The binder covered a surface of the DUF1652 domain-containing protein made up of a β-strand, the face of a neighbouring helix and the loops at either end of that helix. It was an 87-residue minibinder, which met this surface mainly with its third strand and second helix.

Target sequence: MNAQPRTDAWAANNAHSTVHYRLQAEAEPDSLCRVLNLFALQFLTPHSVQVSQQHDWLDIEVGIGGLSWHRAEVIAQKLRNLVCVGEVSLTNLQRVELAVV

Starting binder sequence: MDDEFERFAREEGVRLVRAIPRELEVDGRPFFRVLAGAFLAPDGKITLIFKPTASRPMSRREYEEANRLYQRVAREATEAAFEAARQ

Predicted starting complex, target first:
């Protein structure tokens, strides 16, 4: 058995295999909660969430570790189906960090 | 209350308008914490940061509790940020 040990899940979540969502939503208090509820219904707790308001829109960035790309795409489509959500883009932070090097 | 949030506010030139620390415990021992910060820039832009932390692996039931707490904290932080921006 050569699988990774599970003794440090939090470090793995932040440094490796992190999927990054960037989305825009209507600038109202419930928009962020609706977005986060989608992840909660999937039993996912984001490790980082950042929100900035641009005029009438919220720019929401969500980082989640331990999420396969296929599952991440399914969640991205669910996010796009929210009435308050417009654009959704999805990146793999691990790939982004490698490209910068 | 959290020096990470105070440092972020100082470095980014924003005002921390609310910090919301919450935790869950079993038998008086914390196993999950979430710290939320709501920030307001001088130009009126809002930034919210959420830092969930588990001190140990959680059962499915504990994960459901942690997600519910996270949602409550997210709502509180969001409401605080929008209220501050309206002032």
């Amino acid at each position: 058995m050569n699988a990774q040990p599970r003794t440090d899940a939090w470090a793995a979540n932040n440094a490796h295999s992190t999927v990054h969502y960037r989305l825009q939503a209507e600038a109202e208090p419930d928009s962020l909660c609706r977005v986060l509820n989608l992840f909660a219904l999937q039993f996912l707790t984001p490790h980082s969430v950042q929100v900035s308001q641009q005029h009438d829109w919220l720019d929401i960035e969500v980082g989640i570790g331990g999420l396969s790309w296929h599952r991440a795409e399914v969640i991205a489509q669910k996010l796009r189906n929210l009435v308050c959500v417009g654009e959704v883009s999805l990146t793999n932070l691990q790939r982004v960090e490698l490209a910068v090097v | 209350m959290d020096d990470e949030f105070e440092r972020f506010a100082r470095e980014e030139g924003v005002r921390l308008v609310r910090a919301i620390p919450r935790e869950l415990e079993v038998d008086g021992r914390p196993f999950f914490r979430v710290l939320a910060g709501a920030f307001l820039a001088p130009d009126g832009k809002i930034t919210l940061i959420f830092k969930p932390t588990a001190s140990r692996p959680m059962s499915r039931r504990e994960y459901e509790e942690a997600n519910r707490l996270y949602q409550r904290v997210a709502r509180e932080a969001t409401e605080a940020a929008f209220e501050a921006a309206r002032q």

At the start, Ile46, Leu48 and Phe50 of the binder's third strand lay against target Gln53, Val51 and Val49, respectively. The binder's second helix reached from target Phe43 in one loop, past Asn37 and Cys33, to Pro29 in the other.

All structures and changes in binding described here were predicted by computation, not seen in an experiment. Each variant was made from, and compared with, the best design up to that point, called the reference.

## Variant 1: Lys45→Arg

Lys45→Arg, in the binder's third strand, was predicted to leave binding about the same. Both side chains are long and positively charged, and neither made a lasting contact with the target. Elsewhere, binder Phe82 lost its contact with target Leu58 at no evident cost. The starting design remained the reference.

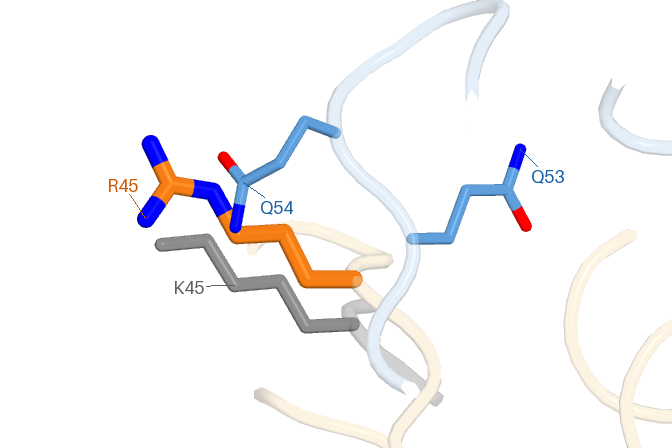
Lys45→Arg near target Gln53 and Gln54, with the old side chain in gray, the new one in orange and target residues in blue. Dashes in these pictures mark polar contacts in a single prediction; the text follows the consensus of the predictions, so the two can differ.

## Variant 2: Lys45→Arg and Phe82→Ala

Combining Lys45→Arg with Phe82→Ala was predicted to destabilize the complex, and the pair was dropped. Phe82, late in the binder's second helix, had rested against target Ala27, Glu28, Pro29 and Leu58. The variant could not be placed reliably on the target, so its contacts were unknown. Since Arg45 alone had changed little, shrinking the aromatic side chain to a methyl group was the likelier cause.

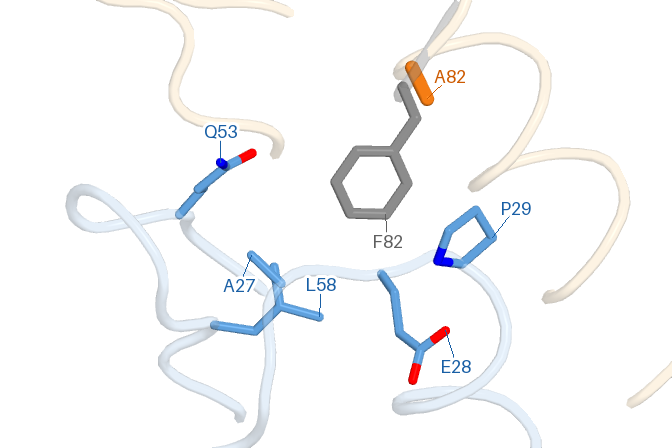
Phe82→Ala, with the variant overlaid on the reference pose, beside target Ala27, Glu28, Pro29, Gln53 and Leu58.

## Variant 3: Leu48→Arg and Thr53→Ile

With Leu48→Arg and Thr53→Ile in its third strand, the binder was predicted to bind worse, and neither was kept. Leu48 had lain against target Val51, while Thr53 had only grazed target Trp10. No dependable arrangement emerged for the new complex. A charged arginine would plausibly suit the nonpolar valine contact poorly, but this variant alone could not separate the two replacements.

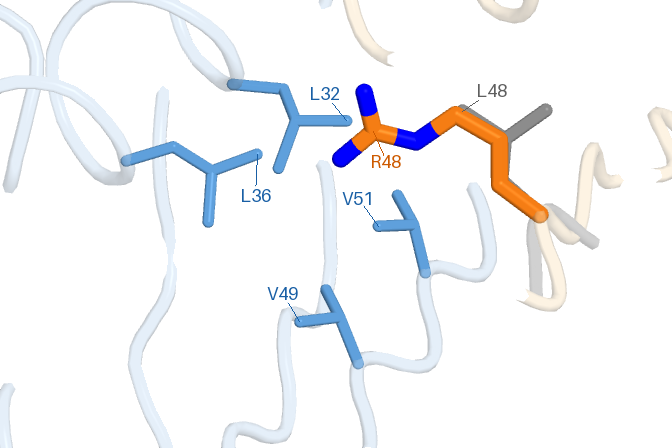
Leu48→Arg, with the variant overlaid on the reference pose, among target Leu32, Leu36, Val49 and Val51.

## Variant 4: Lys45→Arg and Phe82→Leu

Lys45→Arg together with Phe82→Leu was expected to hurt binding, so the reference stood. The binder's position became uncertain, leaving it unclear whether leucine could reach the target's Ala27–Pro29 loop. Leucine is hydrophobic but smaller than phenylalanine and lacks its flat face, which suggested that this site called for more than nonpolar character.

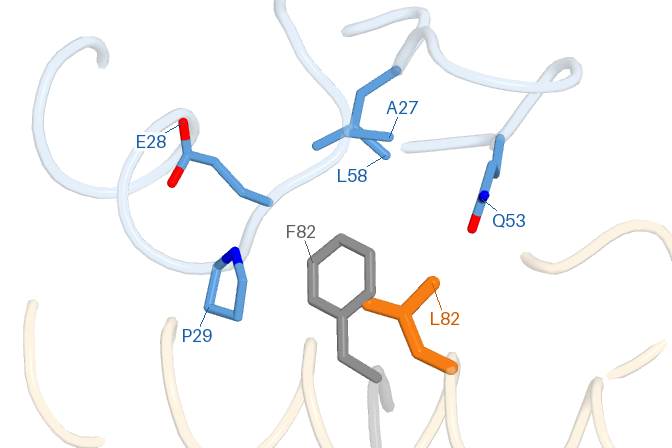
Phe82→Leu with target Ala27, Glu28, Pro29, Gln53 and Leu58.

## Variant 5: Glu64→Asp

Glu64→Asp, in the binder's second helix, made no appreciable difference to predicted binding and was not adopted. Glutamate had leaned on target Phe43, whereas aspartate, with the same charge and one methylene fewer, scarcely reached it. That particular contact with the ring appeared to contribute little.

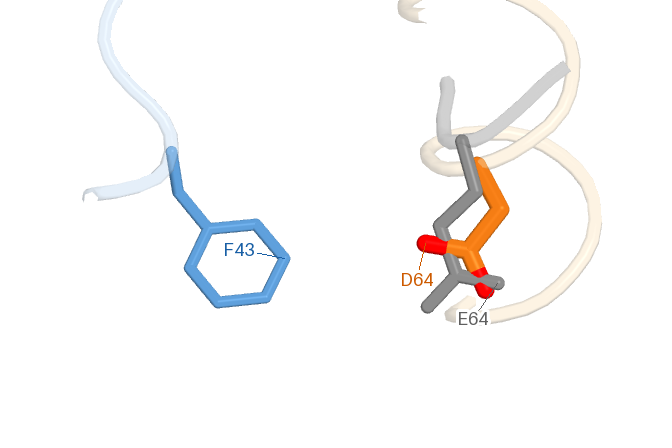
Glu64→Asp beside target Phe43.

## Variant 6: Ile46→Asn and Ile49→Trp

The third-strand replacements Ile46→Asn and Ile49→Trp brought a predicted loss and were set aside. Ile46 had sat against target Gln53, and Ile49 had brushed target Val49; the new contacts could not be established. Isoleucine is β-branched and favors strands, so removing it may have unsettled this one, or the bulky tryptophan may have fitted badly. Neither replacement could be singled out.

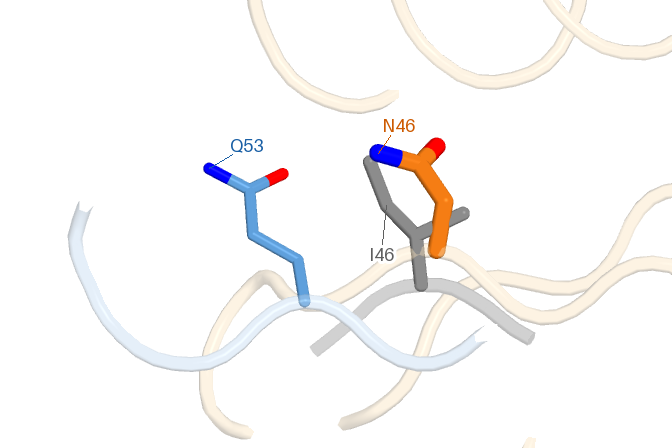
Ile46→Asn, with the variant overlaid on the reference pose, next to target Gln53.

## Variant 7: Ile46→Lys and Thr53→Ser

A binder carrying Ile46→Lys and Thr53→Ser was predicted to bind worse and went no further. Its placement was too uncertain to show what became of the Ile46 contact with target Gln53 or the faint Thr53 contact with target Trp10. Both variants lacking Ile46 had now fared poorly, hinting that a branched, nonpolar side chain mattered there, although each carried a second replacement.

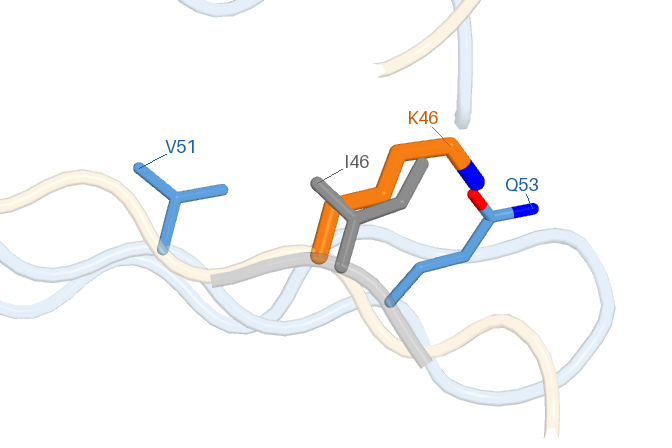
Ile46→Lys, with the variant overlaid on the reference pose, near target Val51 and Gln53.

## Variant 8: Phe82→Leu

On its own, Phe82→Leu was predicted to destabilize the complex, and phenylalanine was retained. Again there was no trustworthy picture of the bound variant. The result showed that the loss in variant 4 did not require Arg45, and it supported the inference that the target's Ala27–Pro29 loop preferred a broad ring, a common partner for proline.

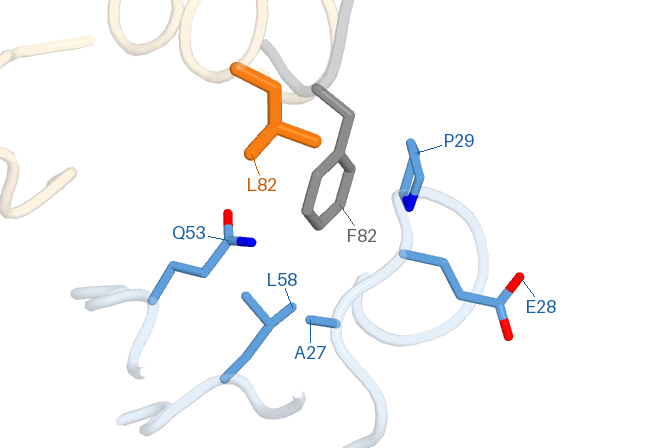
Phe82→Leu alongside target Ala27, Glu28, Pro29, Gln53 and Leu58.

## Variant 9: Thr53→Ile

Predicted binding was essentially unchanged by Thr53→Ile alone, and the reference stayed in place. The binder's threonine had been marginally in touch with target Trp10, and isoleucine held no consistent contact. This tolerance pointed to Leu48→Arg as the probable source of the loss in variant 3.

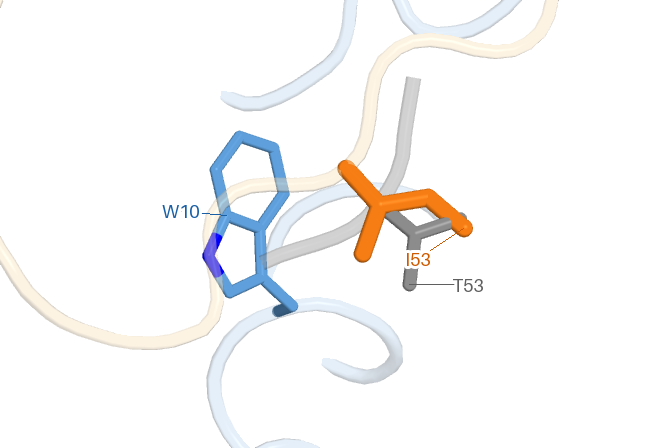
Thr53→Ile near target Trp10.

## Variant 10: Ala54→Gly

Ala54→Gly, at the end of the binder's third strand, was expected neither to help nor to hurt and was not kept. Neither residue engaged the target steadily, so there was apparently little to lose with the methyl group. Binder Gln71 picked up a contact with target Leu36 without noticeable benefit.

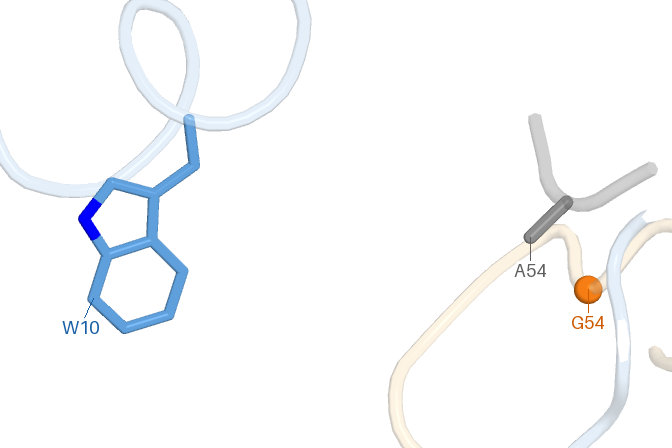
Ala54→Gly near target Trp10.

## Variant 11: Tyr63→Lys and Gln71→Leu

Tyr63→Lys and Gln71→Leu, both in the binder's second helix, produced a large predicted gain, and this variant became the reference. Gln71 had touched and hydrogen-bonded to target Asn37. Leucine gave up that bond and nestled against Cys33, Leu36 and Asn37 on the target helix. Lys63, meanwhile, kept only a trace of the tyrosine's contact with target Phe43.

Elsewhere, binder Phe32 met target Thr45, and the backbone of binder Ile46 gained a hydrogen bond to target Gln53. Binder Ile49 took over from Thr47 against target Gln50, and binder Phe82 parted from target Leu58. Covering a largely nonpolar patch with leucine was an appealing explanation for the gain, but neither replacement was tested alone.

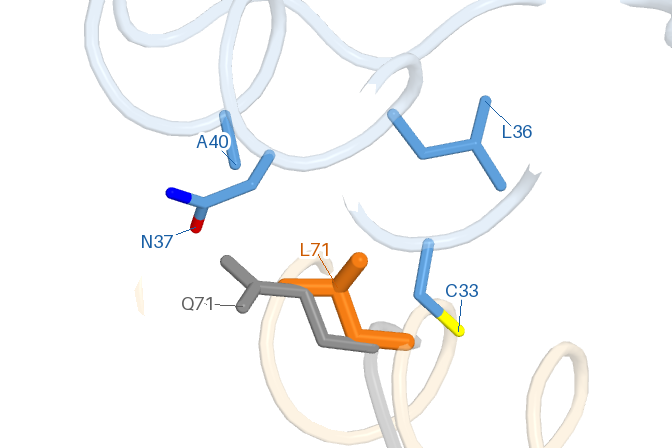
Gln71→Leu with target Cys33, Leu36, Asn37 and Ala40.

## Variant 12: Lys63→Val

Lys63→Val was predicted to stabilize the complex and was carried into the reference. Where the binder's lysine had only skimmed target Phe43, valine sat against the ring, and binder Lys45 also came into contact with target Gln53. A compact hydrophobic side chain probably suited the aromatic surface better than a flexible, charged one.

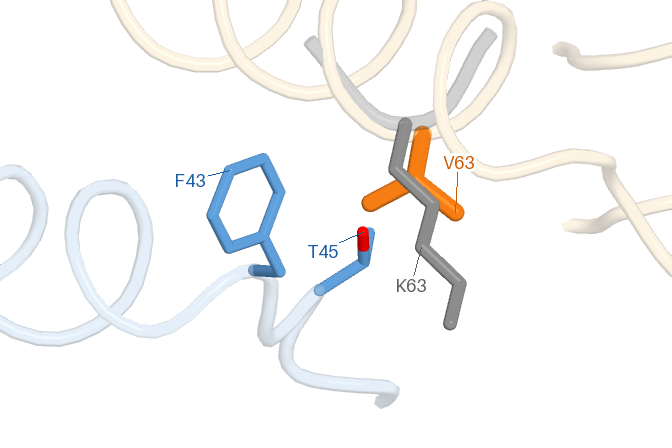
Lys63→Val beside target Phe43 and Thr45.

## Variant 13: Lys45→Arg

In this new background, Lys45→Arg left predicted binding much as it was, and lysine stayed. Arginine made slighter contact with target Gln53 than lysine had, while binder Ala54 gained a contact with target Trp10. As in variant 1, the two positive side chains seemed interchangeable.

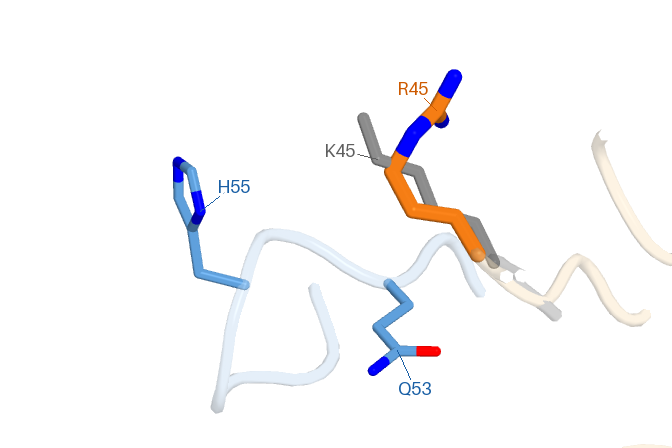
Lys45→Arg near target Gln53 and His55.

## Variant 14: Phe50→Tyr

With Phe50→Tyr in its third strand, the binder was predicted to bind far worse, and the replacement was discarded. Both rings lay against target Leu32 and Val49, and both residues paired with Val49 through a backbone hydrogen bond.

The differences appeared elsewhere. Binder Asn67 lost its hydrogen bond to the backbone of target Leu44 and its close fit against Thr45, and binder Tyr70 lost its bond to the backbone of target Pro46. Binder Pro52 gained a contact with that proline. The added hydroxyl may have been costly to bury among nonpolar side chains, and making room for it may have disturbed the second helix's hold on the target loop.

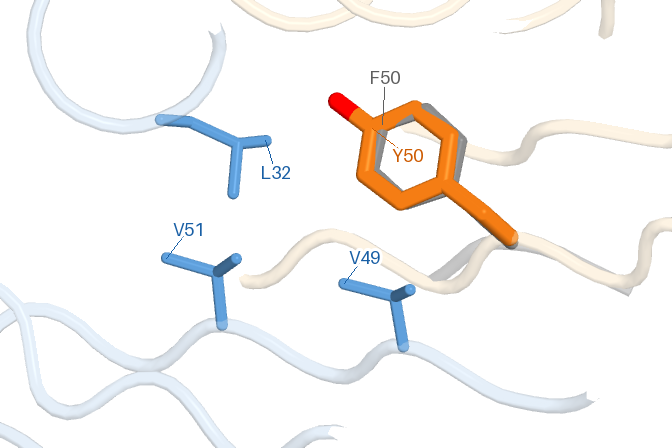
Phe50→Tyr among target Leu32, Val49 and Val51.

## Variant 15: Pro52→Ala

Pro52→Ala, also in the binder's third strand, was expected to help binding and gave the new reference. Proline had rested against target His47, whereas alanine formed a backbone-to-backbone hydrogen bond with it. Proline has no amide hydrogen and restricts the backbone, so its removal plausibly let the strands pair further.

Binder Arg33 and Thr53 also settled against target Trp10, and the backbone of binder Ala54 bonded to target Asn13. Binder Asn67 fitted less closely against target Thr45.

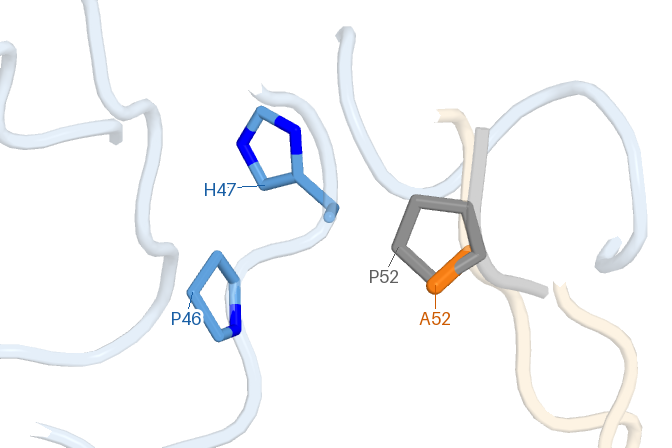
Pro52→Ala, with the previous binder overlaid on the new pose, beside target Pro46 and His47.

## Variant 16: Thr53→Ile

Thr53→Ile yielded neither a predicted gain nor a loss against this reference, which was retained. Both β-branched side chains lay against target Trp10, suggesting that the threonine hydroxyl was dispensable. The hydrogen bond from binder Ala54 to target Asn13 disappeared with no apparent penalty.

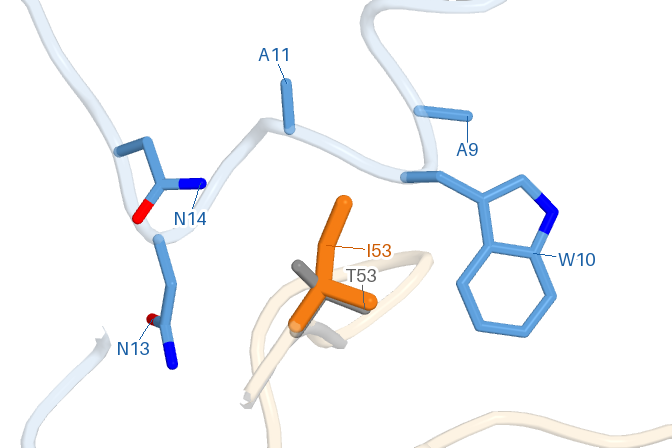
Thr53→Ile with target Ala9, Trp10, Ala11, Asn13 and Asn14.

## Variant 17: Tyr70→Thr and Phe82→Ser

Together, Tyr70→Thr and Phe82→Ser in the binder's second helix were predicted to destabilize the complex, and both were rejected. Tyr70 had touched target Leu36, Thr45 and Pro46 and hydrogen-bonded to the Pro46 backbone, while Phe82 had covered target Ala27, Glu28 and Pro29. Neither small polar successor maintained a contact.

Hydrogen bonds from binder Ile46 to target Gln53 and from binder Ala54 to target Asn13 also went, as did the contact of binder Ser55 with target Trp10. Binder Asn67 regained its fit against target Thr45. Lost aromatic surface probably explained the outcome, but with Phe82 already shown to be sensitive, the share due to Tyr70 remained unknown.

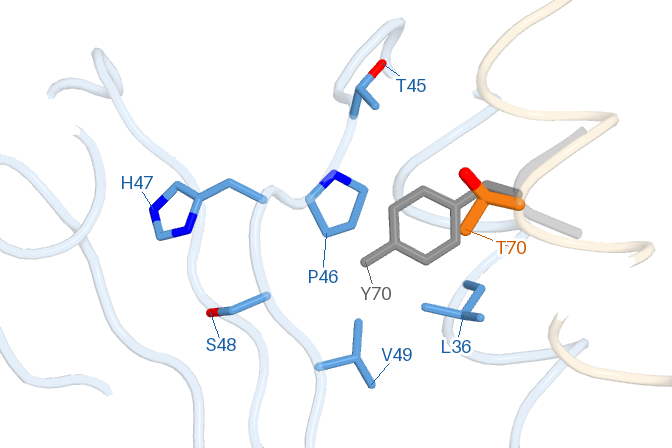
Tyr70→Thr with target Leu36, Thr45, Pro46, His47, Ser48 and Val49.

## Variant 18: Phe5→Trp

Phe5→Trp, in the binder's first helix, was predicted to be roughly neutral and was not taken forward. Neither ring had a persistent contact with the target, consistent with a position outside the interface. The bond between binder Ala54 and target Asn13 was again lost to little effect.

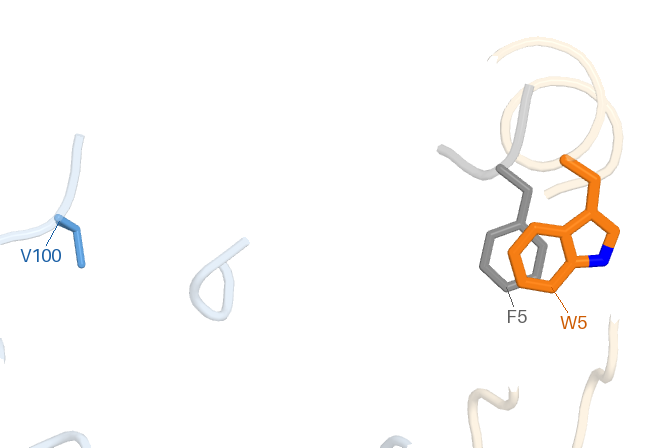
Phe5→Trp with target Val100.

## Variant 19: Asn67→Ser

After Asn67→Ser in the second helix, the binder was predicted to bind about as well as before, so the reference was unchanged. Serine preserved the contact with target Ala40 but lacked asparagine's hydrogen bonds to target Thr45 and the Leu44 backbone. Those bonds may have offered little advantage over bonds to water, which also made the Asn67 changes an unlikely sole explanation for variant 14.

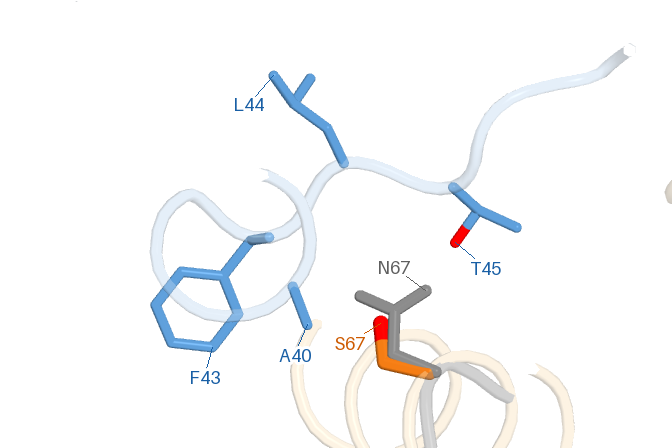
Asn67→Ser with target Ala40, Phe43, Leu44 and Thr45.

## The final design and the target's preferences

The best design was variant 15, which differed from the start by Pro52→Ala, Tyr63→Val (by way of lysine) and Gln71→Leu. It was predicted to bind far better than the starting design, and its interface was modelled with confidence.

Final binder sequence: MDDEFERFAREEGVRLVRAIPRELEVDGRPFFRVLAGAFLAPDGKITLIFKATASRPMSRREVEEANRLYLRVAREATEAAFEAARQ

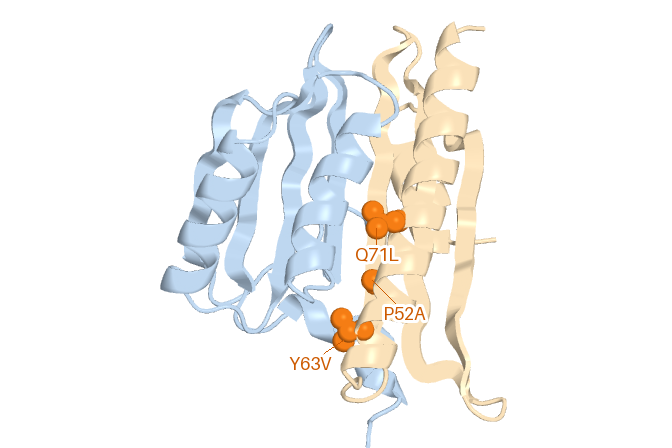
The whole final complex, with the target in pale blue, the binder in pale orange and side chains that differ from the start as orange spheres.

Overall, the predictions favored a binder strand whose positions 46, 48, 50 and 52 paired through the backbone with target Gln53, Val51, Val49 and His47. This strand did best with hydrophobic Ile46 and Leu48, a phenylalanine at 50 against target Leu32 and Val49, and alanine at 52. The evidence for positions 46 and 48 came from paired replacements and was less direct.

Along the binder's second helix, they favored a compact nonpolar residue at 63 against target Phe43 and an aromatic ring at 82 over the target's Ala27–Pro29 loop. Leu71 against the target helix and Tyr70 against target Leu36, Thr45 and Pro46 belonged to the preferred interface too, although their separate effects were not isolated. Binder positions 5, 45, 53, 54, 64 and 67 tolerated the single replacements tried.

The predictions argued against a hydroxyl on the binder's ring at 50, proline at 52, a smaller side chain at 82, lysine rather than valine at 63 and, probably, arginine at 48 or a polar residue at 46.